User: The target is a DUF721 domain-containing protein from Flavobacteriales: MYRKKYEKRTSNQQSLSELIDFIFKQAGKEELMLEVKAEIAWRKLMGTFLEQWTDKMEVKKGVIYLKINSPAMRNEIIYAKSKIIENINEELDKDYIYDLKIY

The starting nanobody, numbered sequentially along its chain, is: ELQLVESGGGLVQAGGSLTVSCAASGRSISNFTLGWSRQAPGKERELVAVINSFLITNYADTVKGRFTISRDNAKNTLYLQMNSLKPEDTAMYYCAAEDVNDPGVLYWGQGTQVTVSG

The two are predicted to dock like this:
């Protein structure tokens, strides 16, 4: 079990996540909070290097929707789908994302 | 602070193979997206290969099928295997790293020269 080993380090991203939690929990909009946090987790996973091959990414109702303009990258993501979902849900501390759909 | 040092460059004949390495120190690369860029004389720096922390990779069209990026987190090292080398691959090769938890902040090595003759 590696959940504690992968908890966030101190960074600008940690501060942003705490602010998002506070704002949405105060407003009672927890599903919107999860969608925003999942989007942030996805962007961290891909980073600026891989972003140039992602035409579109959005999170809706527990599904990450992707338009990837590289066939090789699409295949890599499909192969790693279960691990990606697991990692994002670990960062959310909730089993919220259940699928990735790539166009 | 993460520091990156490339090695393994050199002179190689067209059609040959070469592996360049990037040794990281100061921090673990486990939570970094890593890449190789190259810069030929008189040209802009070009991203040639990327590998993230989940081993998702991508390549520039000019090297696809010939180059393979890999990482060994236990050795804190990034590799680029270059096969079927062409004179057009002659460049200074730089490794790059981006902390997953600090997007937009890039670390670069000093580069290693690869020269393909013939």

Reply: All structures and effects of edits discussed here are computed predictions, not measurements.

User: Is the L106->D variant predicted to bind more tightly than the starting baseline?

Reply: No, about as tightly, so the baseline stays. In CDR3, L106 rests against target F49, which aspartate only grazes. Binder E98 picks up contact with F49, possibly compensating, while framework L47 loses target W53.

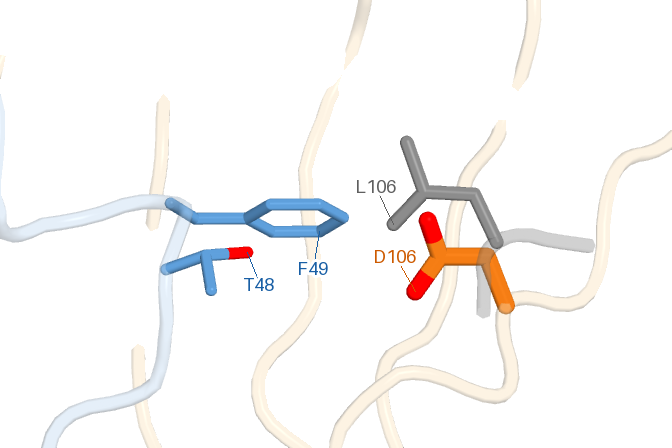
L106->D beside target T48 and F49, with the old side chain gray, the new one orange and target residues blue. These views use one predicted model apiece and draw its polar contacts as dashes; the discussion ignores those that don't recur across predictions.

User: Categorise the predicted effect of E98->R + D102->E on affinity.

Reply: Affinity-reducing. In CDR3, E98 lies against target G47 and T48 and hydrogen-bonds to the threonine's backbone and side chain, whereas binder D102 makes no consistent contact. The variant cannot be placed reliably. Arginine probably cannot replace glutamate as a hydrogen-bond acceptor, though neither edit is isolated.

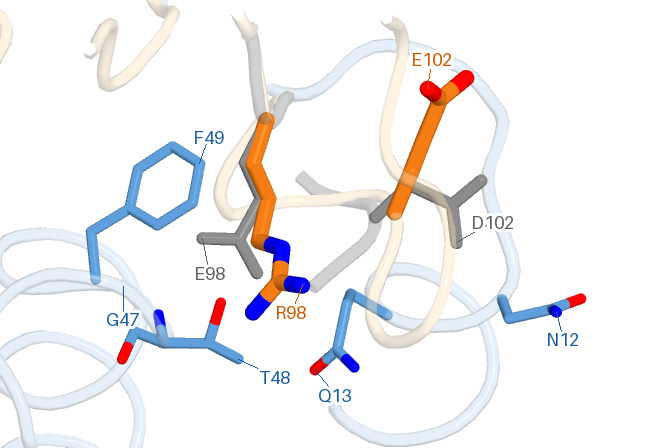
E98->R + D102->E laid onto the baseline pose, near target G47, T48 and F49.

User: Would E98->R + N101->R be a gain or a loss for binding?

Reply: A predicted loss, again without a dependable pose. Binder N101 only brushes target K44, and arginine there could add charge repulsion. Still, both of these variants replace binder E98, making that the common suspect.

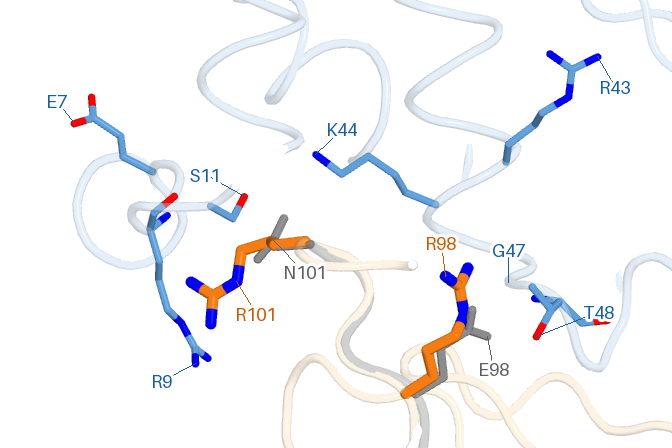
E98->R + N101->R laid onto the baseline pose, near target R43, K44, G47 and T48.

User: Is N58->T + G104->L expected to bind more tightly than the baseline?

Reply: No, less tightly. In CDR2, N58 leans on target W53 and hydrogen-bonds to target S70, while G104 in CDR3 skims target T48. Branched threonine or bulky leucine might fit poorly, but the variant's placement is uncertain.

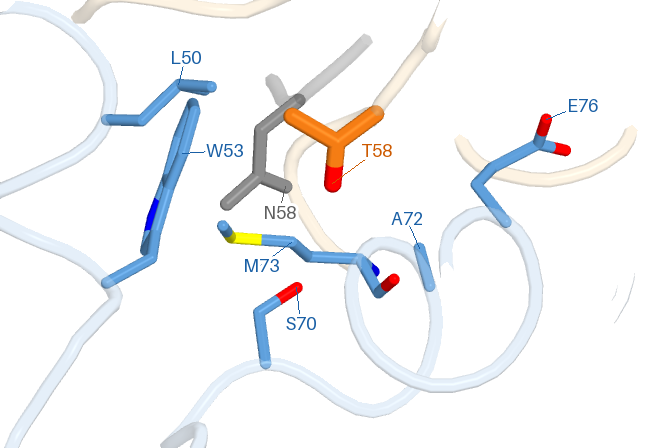
N58->T among target L50, W53, S70 and M73.

User: Categorise N52->D: affinity-enhancing, affinity-reducing or affinity-neutral.

Reply: Affinity-reducing, by prediction. N52 in CDR2 touches target L50 and hydrogen-bonds to the backbone of target L45. No reliable pose emerges with aspartate. Its side chain is similarly shaped but charged and unable to donate a hydrogen bond, suggesting this site needs the neutral amide.

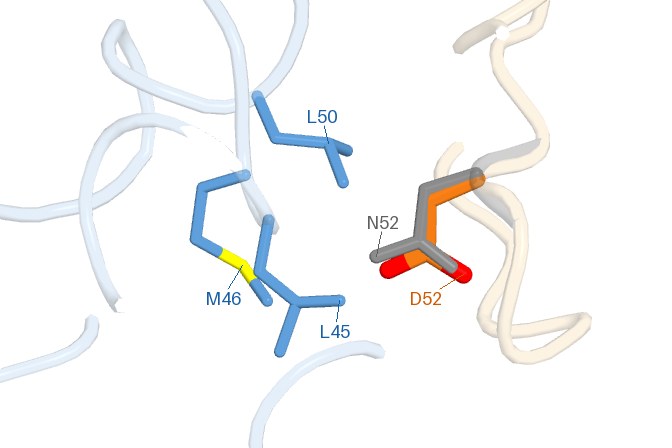
N52->D laid onto the baseline pose, beside target L45, M46 and L50.

User: Would N58->S be a gain or a loss?

Reply: A loss in predicted binding, with the pose unresolved. Serine may be too short to reproduce asparagine's contacts with target W53 and S70, while still bringing a polar group that needs a partner.

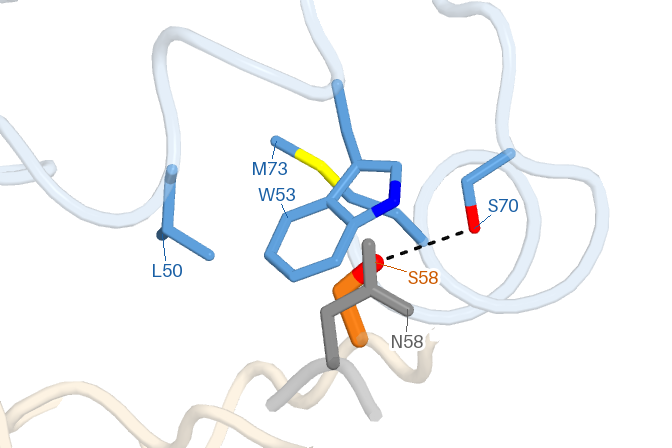
N58->S near target L50, W53, S70 and M73.

User: Does V100->D tighten predicted binding?

Reply: No, it weakens it. V100 in CDR3 sits against target K44, and the variant has no convincing pose. Aspartate beside lysine sounds attractive, but the contact may depend on lysine's hydrocarbon stem, which a short, charged side chain would suit poorly.

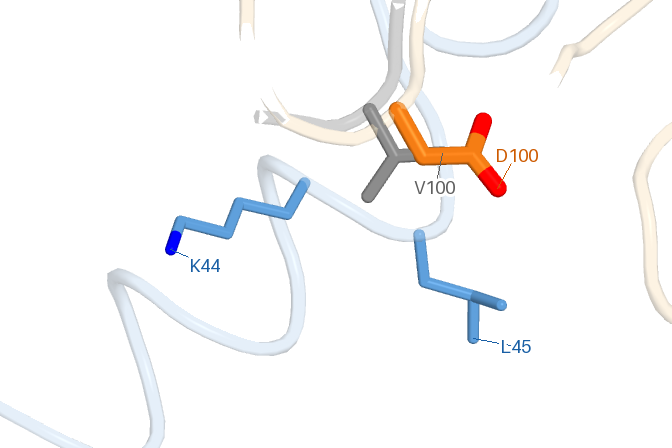
V100->D beside target K44 and L45.

User: Which affinity category is predicted for N58->G?

Reply: Affinity-enhancing, and this variant becomes the baseline. Glycine gives up the hydrogen bond to target S70 and only skims target L50, W53 and M73. However, binder I56 now meets target M73, and binder T57 meets target E76. Since serine does worse, merely shrinking the residue is insufficient. Having no side chain, or more backbone freedom, may let CDR2 settle closer.

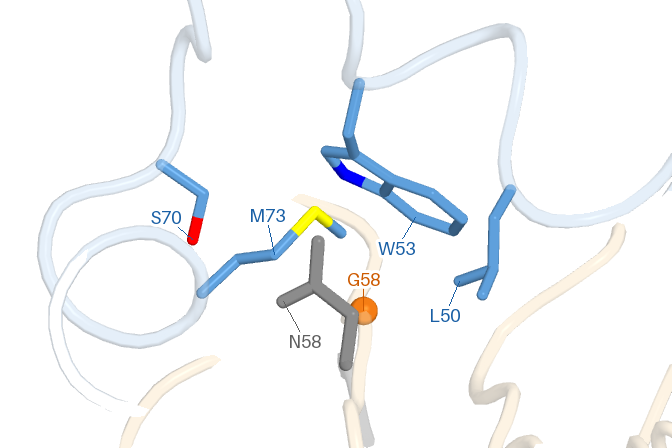
N58->G near target L50, W53, S70 and M73.

User: Would V100->Q + L106->D be a gain or a loss?

Reply: A predicted gain, and both edits join the baseline. The longer glutamine reaches target L45 as well as K44. Binder D106 keeps contact with target F49, and binder E98 adds packing against F49 and a hydrogen bond to its backbone. L106->D alone is neutral in the starting design, but the background differs here, so credit remains unassigned.

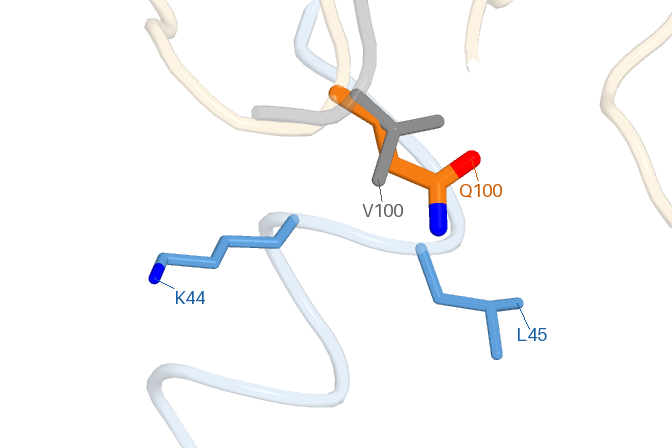
V100->Q beside target K44 and L45.

User: Is S53->I + Y59->K predicted to bind more tightly?

Reply: Yes, far more tightly, making it the new baseline. In CDR2, S53 makes no lasting contact and isoleucine just grazes target L45. Binder position 59 hydrogen-bonds through its backbone to target W53 either way. Nearby, binder N52 switches its hydrogen bond from the backbone of target L45 to that of M46, binder F54 gains target M46, and binder T33 gains target G47. The loop may sit better, but the edited residues' own contacts don't explain so large a change.

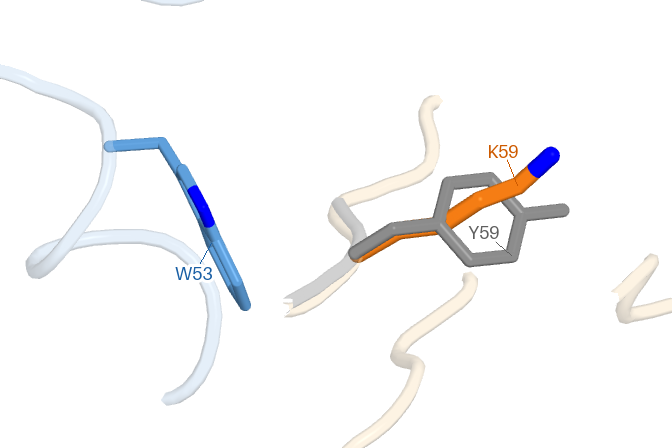
Y59->K beside target W53.

User: Categorise L55->N + Q100->W.

Reply: It is predicted to be affinity-reducing. Position 55 in CDR2 scarcely reaches target E76 with either residue. Tryptophan keeps target K44 but trades L45 for R3. That may be a poor exchange, though an effect of L55->N cannot be excluded.

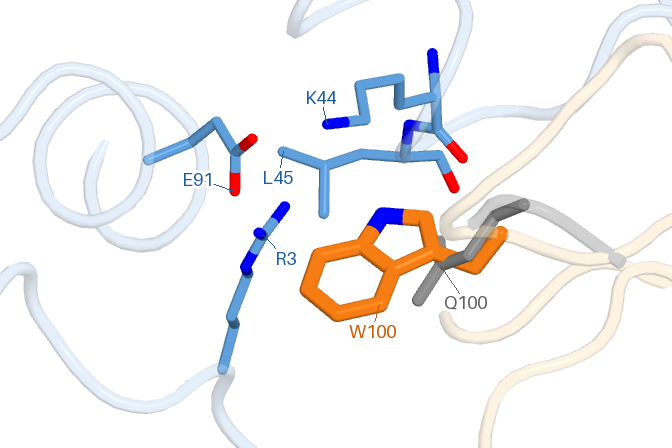
Q100->W among target R3, K44, L45 and E91.

User: Is V50->Y + Q100->W a gain or a loss?

Reply: A large predicted loss. V50 in CDR2 nestles against target F49, L50 and W53. Tyrosine additionally reaches target M46 and M73, but the binder moves, and its N52 loses target L50 and swaps its hydrogen bond from target M46 back to L45. Tryptophan retains target K44 and L45. Tyrosine may be too big for this hydrophobic patch, although both edits add bulk.

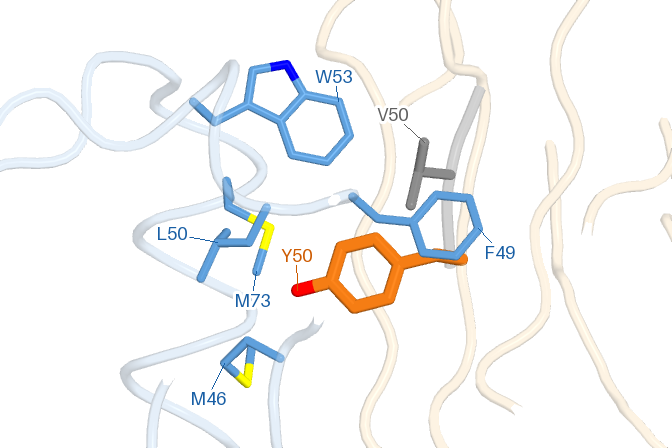
V50->Y among target M46, F49, L50, W53 and M73.

User: Is T33->V + E98->R expected to bind more tightly?

Reply: No, less tightly. T33 in CDR1 contacts target G47 and F49, whereas valine only brushes G47. Arginine loses all of glutamate's hydrogen bonds to target T48 and F49, and binder V50 and N52 lose packing too. Every variant containing E98->R fares worse, though it never appears alone.

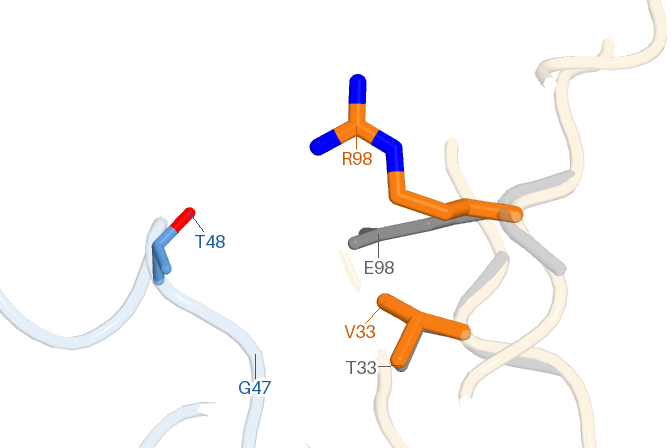
T33->V + E98->R near target G47 and T48, with the baseline laid onto the variant's pose.

User: How would you categorise K59->V + D106->V?

Reply: As affinity-neutral in the predictions, so the baseline stays. Binder V59 keeps the backbone hydrogen bond to target W53, and binder V106 still meets target F49, although binder E98 loses its bond to F49's backbone. Neither replaced charge appears essential.

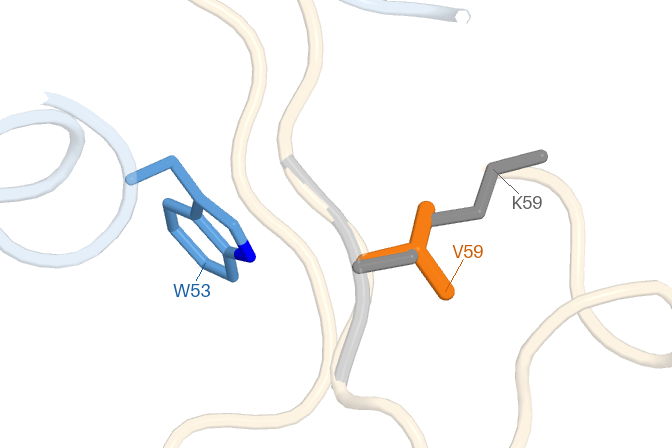
K59->V beside target W53.

User: Would G58->V + N101->Q be a gain or a loss?

Reply: A large loss in predicted binding. Binder G58 lies just within reach of target L50 and W53, and binder N101 brushes target K44. The variant has no trustworthy placement. Branched valine may crowd the space glycine leaves free, consistent with the earlier edits at position 58, but N101->Q could contribute.

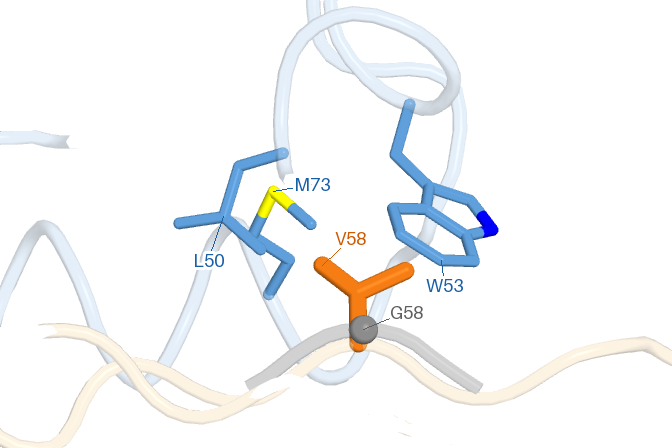
G58->V laid onto the baseline pose, near target L50, W53 and M73.

User: Is the Q100->V variant predicted to bind more tightly than the baseline?

Reply: No, about as tightly, and glutamine stays. Valine touches target K44 and L45 more lightly, and binder E98 loses some contact, while binder P103 gains target K44. Glutamine thus offers no clear advantage in this background.

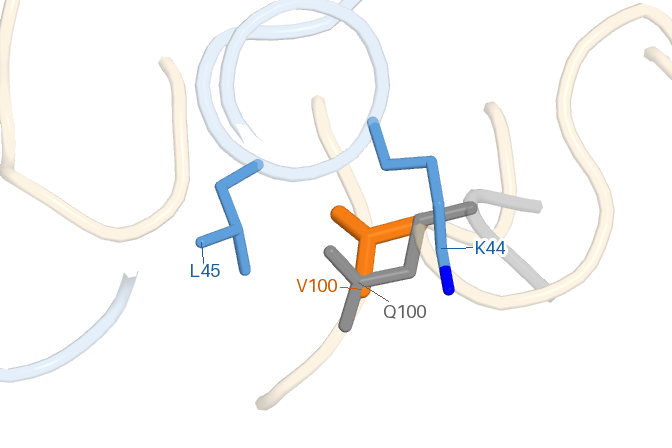
Q100->V beside target K44 and L45.

User: Categorise the predicted effect of Q100->Y.

Reply: Affinity-reducing. Tyrosine meets target K44 and L45 as glutamine does, but binder N52 moves its hydrogen bond from target M46 back to L45, binder F54 loses target M46, and binder T33 loses target G47. New contacts from binder L47 to target W53 and from binder F54 to target K83 apparently don't compensate. The ring may nudge the binder out of its better seating.

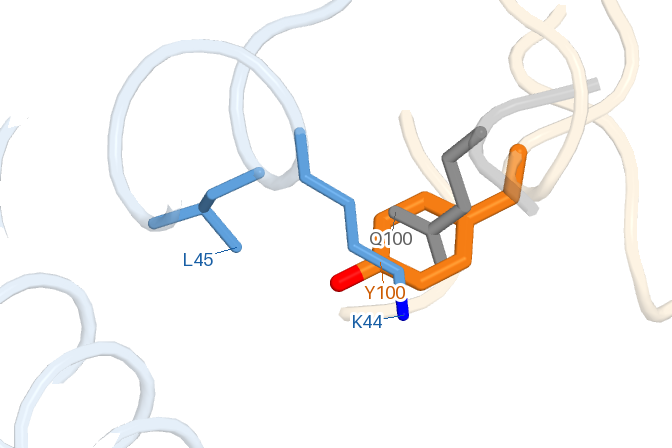
Q100->Y beside target K44 and L45.

User: Would I56->Y + G58->R be a gain or a loss?

Reply: A large predicted loss. I56 in CDR2 fits among target M46, L50, M73, E76 and I77, with binder G58 close by. The variant finds no settled pose. Both edits add bulk to a snug, largely hydrophobic site, so crowding is plausible, but their effects cannot be separated.

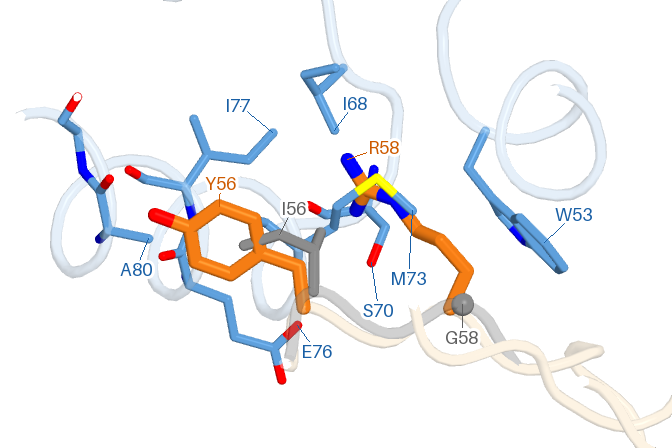
I56->Y + G58->R laid onto the baseline pose, near target W53, M73, E76 and I77.

User: Which design is best overall?

Reply: The baseline carrying S53->I + N58->G + Y59->K + V100->Q + L106->D, which has a confidently modelled interface and is predicted to bind far more tightly than the start.

Its sequence is: ELQLVESGGGLVQAGGSLTVSCAASGRSISNFTLGWSRQAPGKERELVAVINIFLITGKADTVKGRFTISRDNAKNTLYLQMNSLKPEDTAMYYCAAEDQNDPGVDYWGQGTQVTVSG

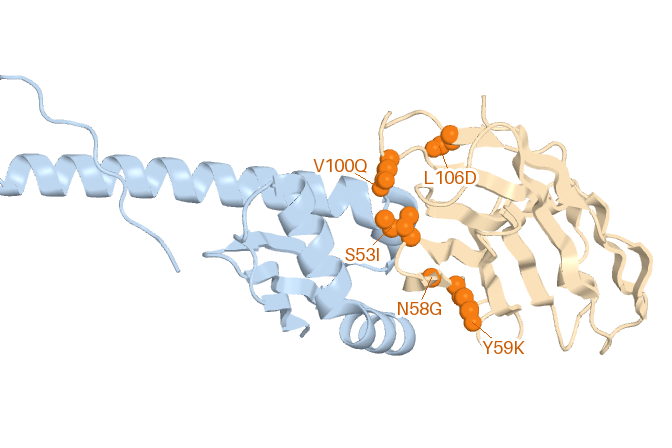
The final complex, with the target pale blue, the binder pale orange and side chains that differ from the start as orange spheres.

User: What does this target want from a binder?

Reply: The predictions favor a close fit of CDR2 against a largely hydrophobic helical surface. Compact binder V50 covers target F49, L50 and W53, binder I56 sits among target M46, M73 and I77, and aromatic binder F54 spans target L45, M46, K83, I84 and N87. Glycine is the best residue tried at binder position 58.

The favored polar anchors are binder N52, a neutral amide bonding to the backbone of target M46, and binder E98, an acid bonding to target T48 and F49, with binder T33 packing alongside. Binder position 100 suits glutamine or valine, while positions 59 and 106 tolerate charged or hydrophobic side chains.

The predictions argue against aspartate at binder positions 52 and 100, serine at 58 and tyrosine at 100. On the less certain evidence of paired edits, they also disfavor arginine at 98, tryptophan at 100 and added bulk at 50, 56 or 58.